# Nanobody variants against Celeribacter acetaldehyde dehydrogenase

The target is acetaldehyde dehydrogenase from Celeribacter.

Target sequence: MPLDRVTMTDAARALLAEIVAEYGPVMFVQSGGCCDGSSPMCFKEGDYMIGARDIKLGEVEGAPVWISESLFEIWKHSQMILDAGPGNGAGFSLDTGRGACFLSRARVFTDEEWAEFEPTEA

Starting nanobody binder, numbered sequentially: EVQLVESGGGLVQPGGSLTLSCAASGFTVDDNDMAWYRQAPGKKRELVAYIIDDGGIIYMDSVKGRFTISRDNAKNSVYLQMNSLRAEDTAVYYCAKVKSGRPSDDESYVEYWGQGTLVTVSS

A model of the two together, with the target as the first chain:
């Protein structure tokens, strides 16, 4: 079974469905900040212009997930799990002011998973 | 000491172009979120363009397709290329260094402002 670098919980899937119903297709950007518990930003597709150092980490429910090269070096040993919980979001993100917001959680790959993994690295 | 010095403002006809420059000192523009804001007479200061430290860019709808934000890390500078200028673009333009954290259009998150440069679009 292919190893995904990013997955999504049922709670996040439900929040995403609400946002897509309101705004249409979206994209996620894990930008800024270090550390577990970061809030990924959710944009209408095309509203965030991909930087030269942004990497596509994967897709969730048809929405691409982008991360910077520098954050990828921090995240590369972990599966990113997009989750949702109570909160109001902030900044440019479409989850702002909704009473729920997206969260990035990390699960470190096991050695077995890492050995089976076919990464984007050389 | 952090400083932001804007230049390049002036009088331009509608449909014209202008390049604004922001020379930064006291920090590295590549390691920070940077933005351009503008304030038209009688209006609140508003975000124009935002560049994230890793290079991602967000434009406000009113300037999308006409304005381009960029930076030159060797010169420690940020630029705003403004094309197809309209009378509604008349404003004082400010370069901004934004606090670390989640990118936001809320100016309360701006850490340092430049002095501003006036752009007038008039026949």

Every structure and binding effect here is a computer prediction, not a measurement.

## The binder's CDR2 and CDR3 loops

Problem 1. The starting binder is the first parent. Its I58 rests against target F43, Y48 and F92, while its R102 hydrogen-bonds to target S39, P40, A90 and S93 and pairs with target D95. Any binding penalty from I58L+R102P?

Solution. Yes, a large predicted penalty. No reliable pose emerges, so neither change can be singled out.

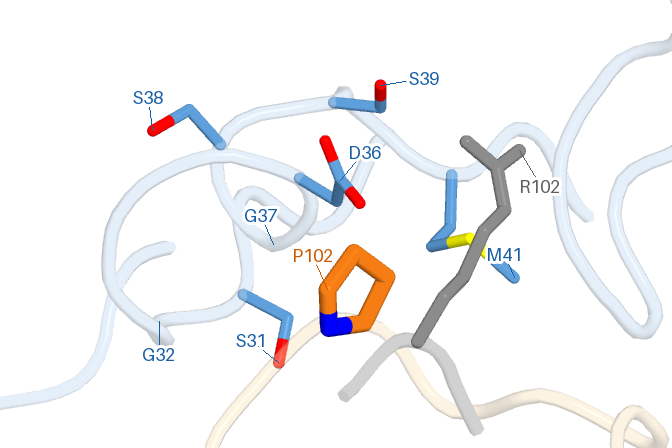
R102P near target D36, S39 and M41, with the old side chain gray, the new one orange and target residues blue. Only one of the repeated predictions is pictured each time, with dashes for its possible hydrogen bonds; a bond that most other predictions lack is treated as absent in the text.

Problem 2. Binder D54 hydrogen-bonds to target S68, and binder R102 to the target loops. Determine whether D54P+R102S retains, exceeds or falls short of the parent's binding.

Solution. It is predicted to fall far short, with no dependable pose. Proline may distort CDR2, and serine lacks arginine's reach.

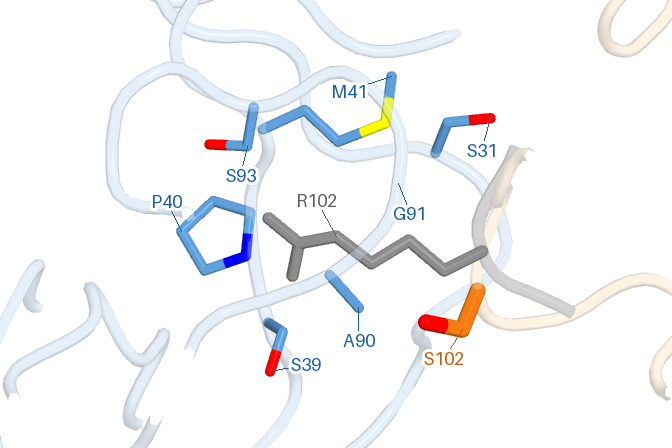
R102S beside target S39, P40, A90 and S93.

Problem 3. D54E+R102L+D105I alters the same two positions plus binder D105, which touches target F92. Does it lose or gain affinity?

Solution. It loses much of its predicted affinity. Its placement is too uncertain for contacts to explain why.

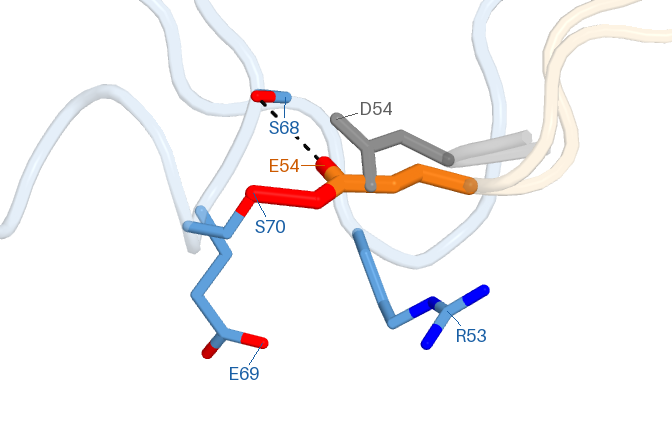
D54E near target R53, S68 and S70.

Problem 4. Binder Y50 and I58 both touch target F92, and binder D53 makes a backbone hydrogen bond with target R53. Any binding penalty from Y50L+D53L+I58H?

Solution. Yes, a penalty is predicted. The pose is unresolved, though polar histidine may suit the target's aromatic patch less well than isoleucine.

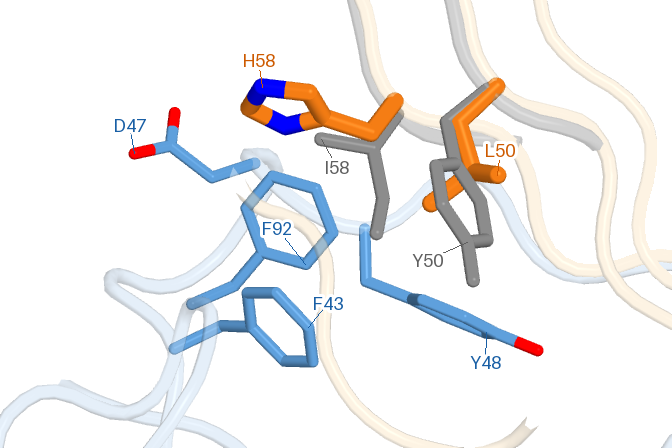
Y50L+I58H overlaid on the parent's pose, with target F43, Y48 and F92.

Problem 5. Binder I52 touches target Y48, and binder R102 holds its polar network. Determine whether I52F+R102F retains, exceeds or falls short of the parent's binding.

Solution. It exceeds it in the prediction and becomes the parent. Binder F52 spans target S31, M41 and Y48, while binder F102 trades the polar bonds for packing on target M41 and A90. Broader nonpolar contact may explain the gain, along with new backbone hydrogen bonds from binder D30 and D54 to target R53.

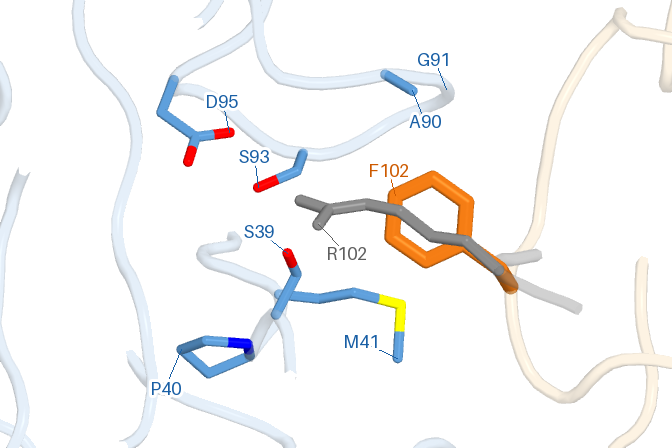
R102F among target S39, M41, A90 and D95.

## Around target residues 47 to 54

Problem 6. Binder D30 has a backbone hydrogen bond with target R53, and binder I58 lies against target F43, D47 and F92. Any binding penalty from D30S+I58A?

Solution. Yes, a heavy computed penalty, with no trustworthy pose. Alanine may be too small to cover the aromatic patch, and serine removes a charge near target R53.

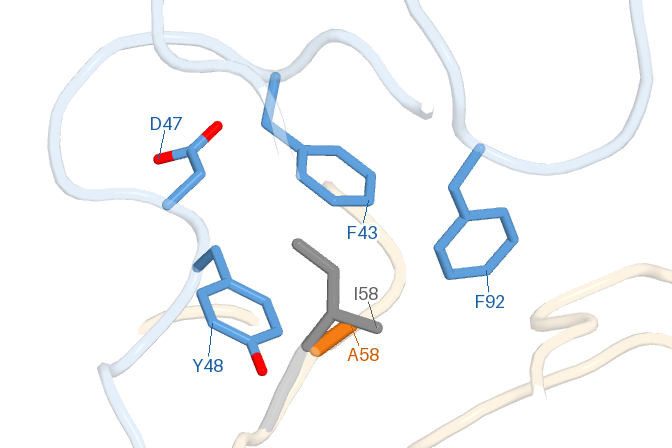
I58A overlaid on the parent's pose, with target F43, D47 and F92.

Problem 7. Binder G56 skims target residues 48 to 51 and D54, while binder I57 packs and pairs backbones with target M49. Determine whether G56F+I57D retains, exceeds or falls short of the parent's binding.

Solution. Its predicted binding falls far short. The pose is uncertain, but phenylalanine may crowd a tight spot, and aspartate is a poor partner for methionine.

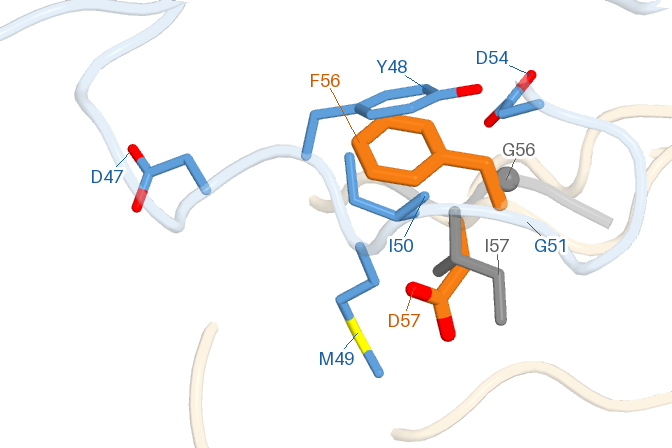
G56F+I57D overlaid on the parent's pose, with target Y48, M49 and G51.

Problem 8. Binder D30 bonds to target R53, and binder G55 grazes target G51. Binder D54 pairs backbones with target A52 and R53, close to the target's own D54. Does D30V+D54H+G55Q lose or gain affinity?

Solution. It gains predicted affinity and becomes the parent. Binder H54 hydrogen-bonds to target S31, Y48 and D54, binder Q55 rests on target G51, and binder V30 hardly reaches target R53. Replacing charge repulsion with hydrogen bonds plausibly helps, although the trial isolates no single change.

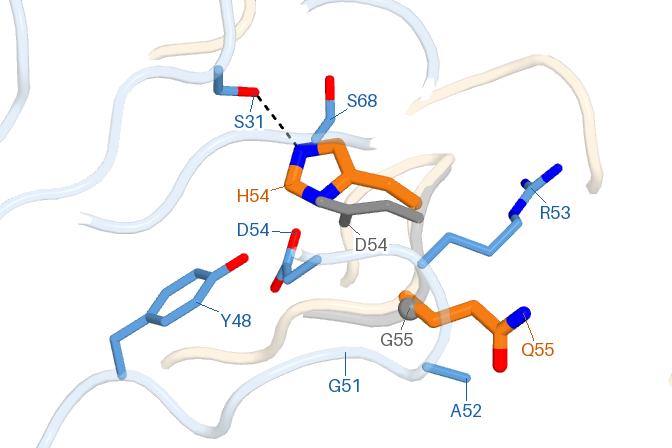
D54H+G55Q among target S31, Y48, G51 and D54.

Problem 9. Binder H54 has those three side-chain partners, and binder Q55 touches target G51. Any binding penalty from H54F+Q55G?

Solution. Yes, a large one in the model. Binder F54 still fits against target S31, R53, D54 and S68, but its ring cannot make histidine's hydrogen bonds. That loss probably matters, as may the fainter contact of binder G55.

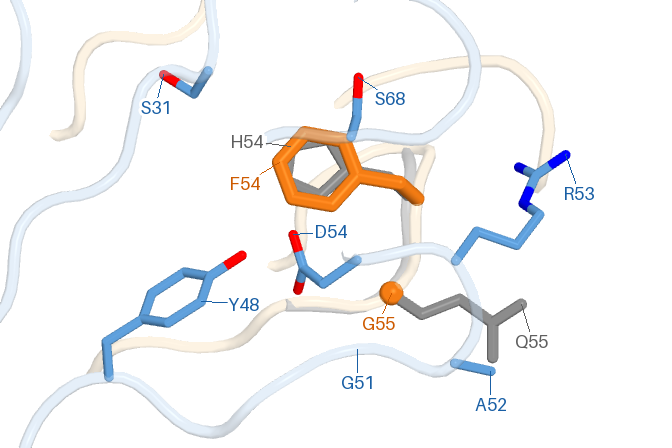
H54F+Q55G near target S31, Y48, G51 and D54.

## Target M41, F92 and R53

Problem 10. Binder Y59 touches target M49, binder P103 pairs backbones with target F92, and binder S104 brushes target G91 and F92. Determine whether Y59F+P103F+S104P retains, exceeds or falls short of the parent's binding.

Solution. It is predicted to fall short. Binder F59 keeps its contact, while binder F103 and P104 settle on target M41. The backbone bond to target F92 disappears, suggesting that moving the proline reshapes CDR3 unfavorably.

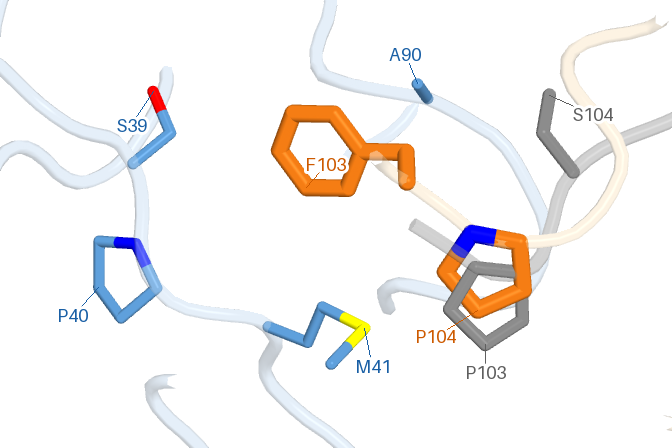
P103F+S104P near target M41 and A90, with the parent overlaid on the new pose.

Problem 11. Binder V30 scarcely meets target R53, and binder F102 lies on target M41 and A90. Does V30D+F102R lose or gain affinity?

Solution. It gains computed affinity and becomes the parent. Binder D30 forms a salt bridge with target R53. Binder R102 keeps the packing and adds hydrogen bonds to the backbone of target S39 and A90. Either restored starting residue could contribute.

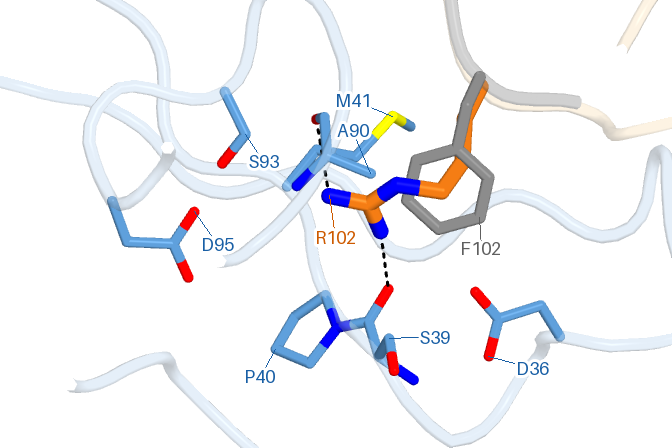
F102R beside target S39, M41 and A90.

Problem 12. Binder D30 pairs with target R53, binder Q55 meets target G51, and binder P103 sits on target M41 and F92. Any binding penalty from D30S+Q55N+P103A?

Solution. Yes, a modelled penalty. Binder S30 loses the salt bridge, binder N55 makes only glancing contact, and binder A103 still packs but drops the backbone bond to target F92. Binder H54 also lets go of target R53, so several losses may add up.

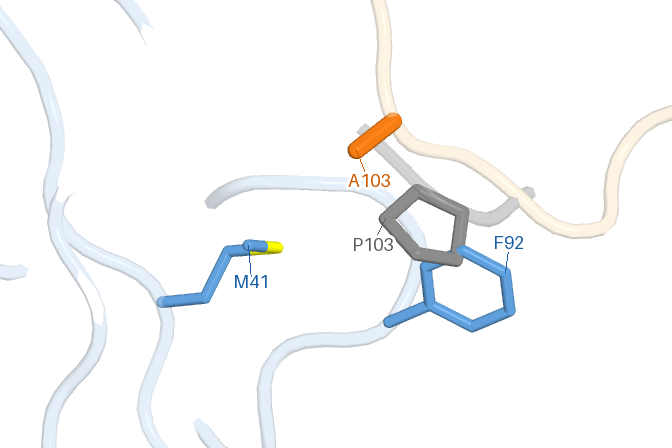
P103A against target M41 and F92.

## Target Y48 and the loops facing CDR3

Problem 13. Binder G56 lightly touches target Y48 and its neighbors, and binder G101 grazes target S31 and M41. Binder R102 bonds to target S39 and A90. Determine whether G56W+G101Q+R102V retains, exceeds or falls short of the parent's binding.

Solution. It falls far short in the prediction, with no convincing pose. Larger side chains may not fit where the glycines sit.

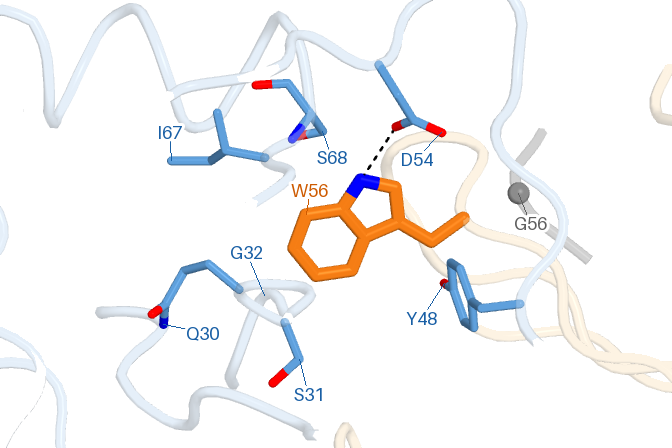
G56W near target S31, Y48 and D54.

Problem 14. Binder F52 covers target S31, M41 and Y48, binder D53 bonds to target R53, and binder I58 meets target F43, D47 and F92. Does F52V+D53W+I58L lose or gain affinity?

Solution. Predicted affinity drops sharply, and the binder cannot be placed reliably. Shrinking one hydrophobic side chain and reshaping another may spoil the fit, as may tryptophan's bulk.

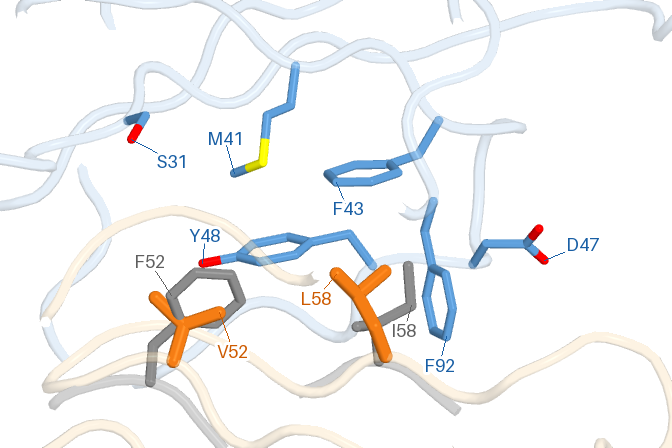
F52V+I58L among target M41, F43, Y48 and F92.

Problem 15. Binder S100 just reaches target G33, and binder R102 hydrogen-bonds to the backbone of target S39 and A90. Any binding penalty from S100G+R102P?

Solution. Essentially none is predicted, and no bonus either, so the parent stays. Binder G100 makes no lasting contact, while binder P102 keeps the packing on target M41 and A90. Arginine's hydrogen bonds appear dispensable in this setting.

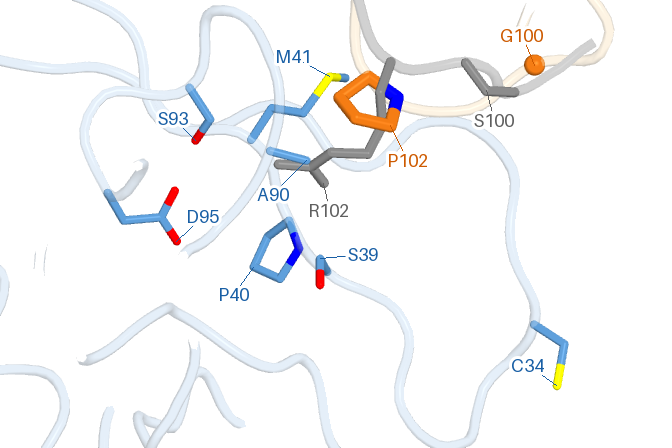
S100G+R102P near target S39, M41 and A90.

Problem 16. Binder D53 bonds to target R53, binder Y59 touches target M49, and binder R102 lies across target M41 and A90. Determine whether D53A+Y59M+R102V retains, exceeds or falls short of the parent's binding.

Solution. Its computed binding falls short. Binder M59 keeps its contact, but binder A53 has no steady partner and binder V102 retains only target A90. Binder F52 and H54 also exchange some partners, hinting at a less favorable seating of CDR2.

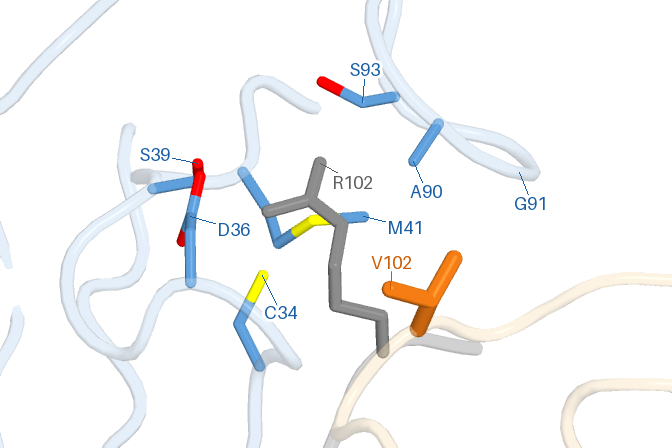
R102V beside target S39, M41 and A90.

Problem 17. Binder Q55 rests on target G51, and binder R102 contacts target S39, M41 and A90. Does Q55E+R102M lose or gain affinity?

Solution. Neither: predicted affinity is about level, and the parent stays. Binder E55 forms a salt bridge with target R53, and binder M102 lies along target M41, A90 and G91. These contacts may offset those given up.

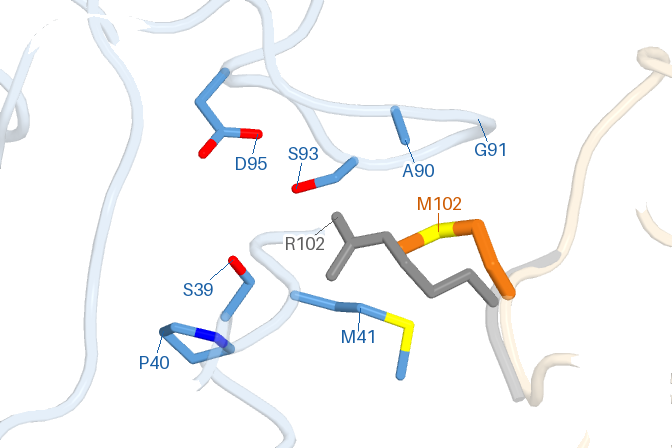
R102M among target M41, A90 and G91.

## What the target wants from a binder

The best design comes from trial 11. It differs from the start by I52F+D54H+G55Q and is predicted to bind far better.

Its sequence: EVQLVESGGGLVQPGGSLTLSCAASGFTVDDNDMAWYRQAPGKKRELVAYIFDHQGIIYMDSVKGRFTISRDNAKNSVYLQMNSLRAEDTAVYYCAKVKSGRPSDDESYVEYWGQGTLVTVSS

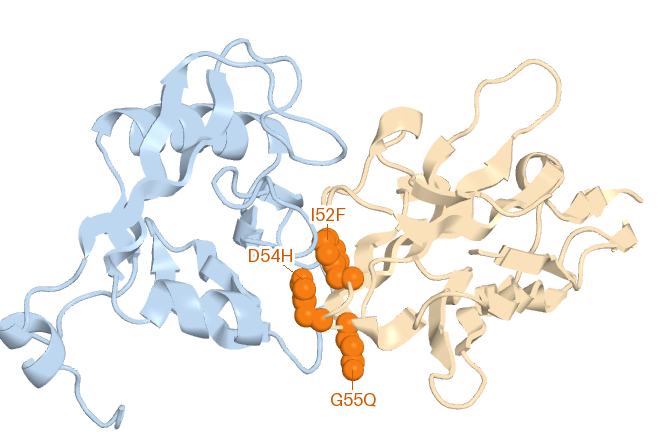
The final complex, with the target pale blue, the binder pale orange and the side chains of I52F+D54H+G55Q as orange spheres.

The predictions favor an interface carried by CDR2, although every trial combines changes. They favor an aromatic ring at binder position 52 against target M41 and Y48, a hydrogen-bonding histidine at binder 54, and glutamine or glutamate at binder 55. Binder I57 lies along target M49, and binder I58 covers target F43 and F92.

Outside CDR2, they favor aspartate at binder 30 for target R53 and proline at binder 103 for target F92. Binder 102 is more permissive: with this CDR2, variants carrying arginine, proline or methionine fare similarly, and all touch target M41 and A90.

The variants that fare worse in the predictions suggest avoiding bulk at binder G56, an acid at binder 57, a nonpolar ring at binder 54, and replacement of binder D53 or I58.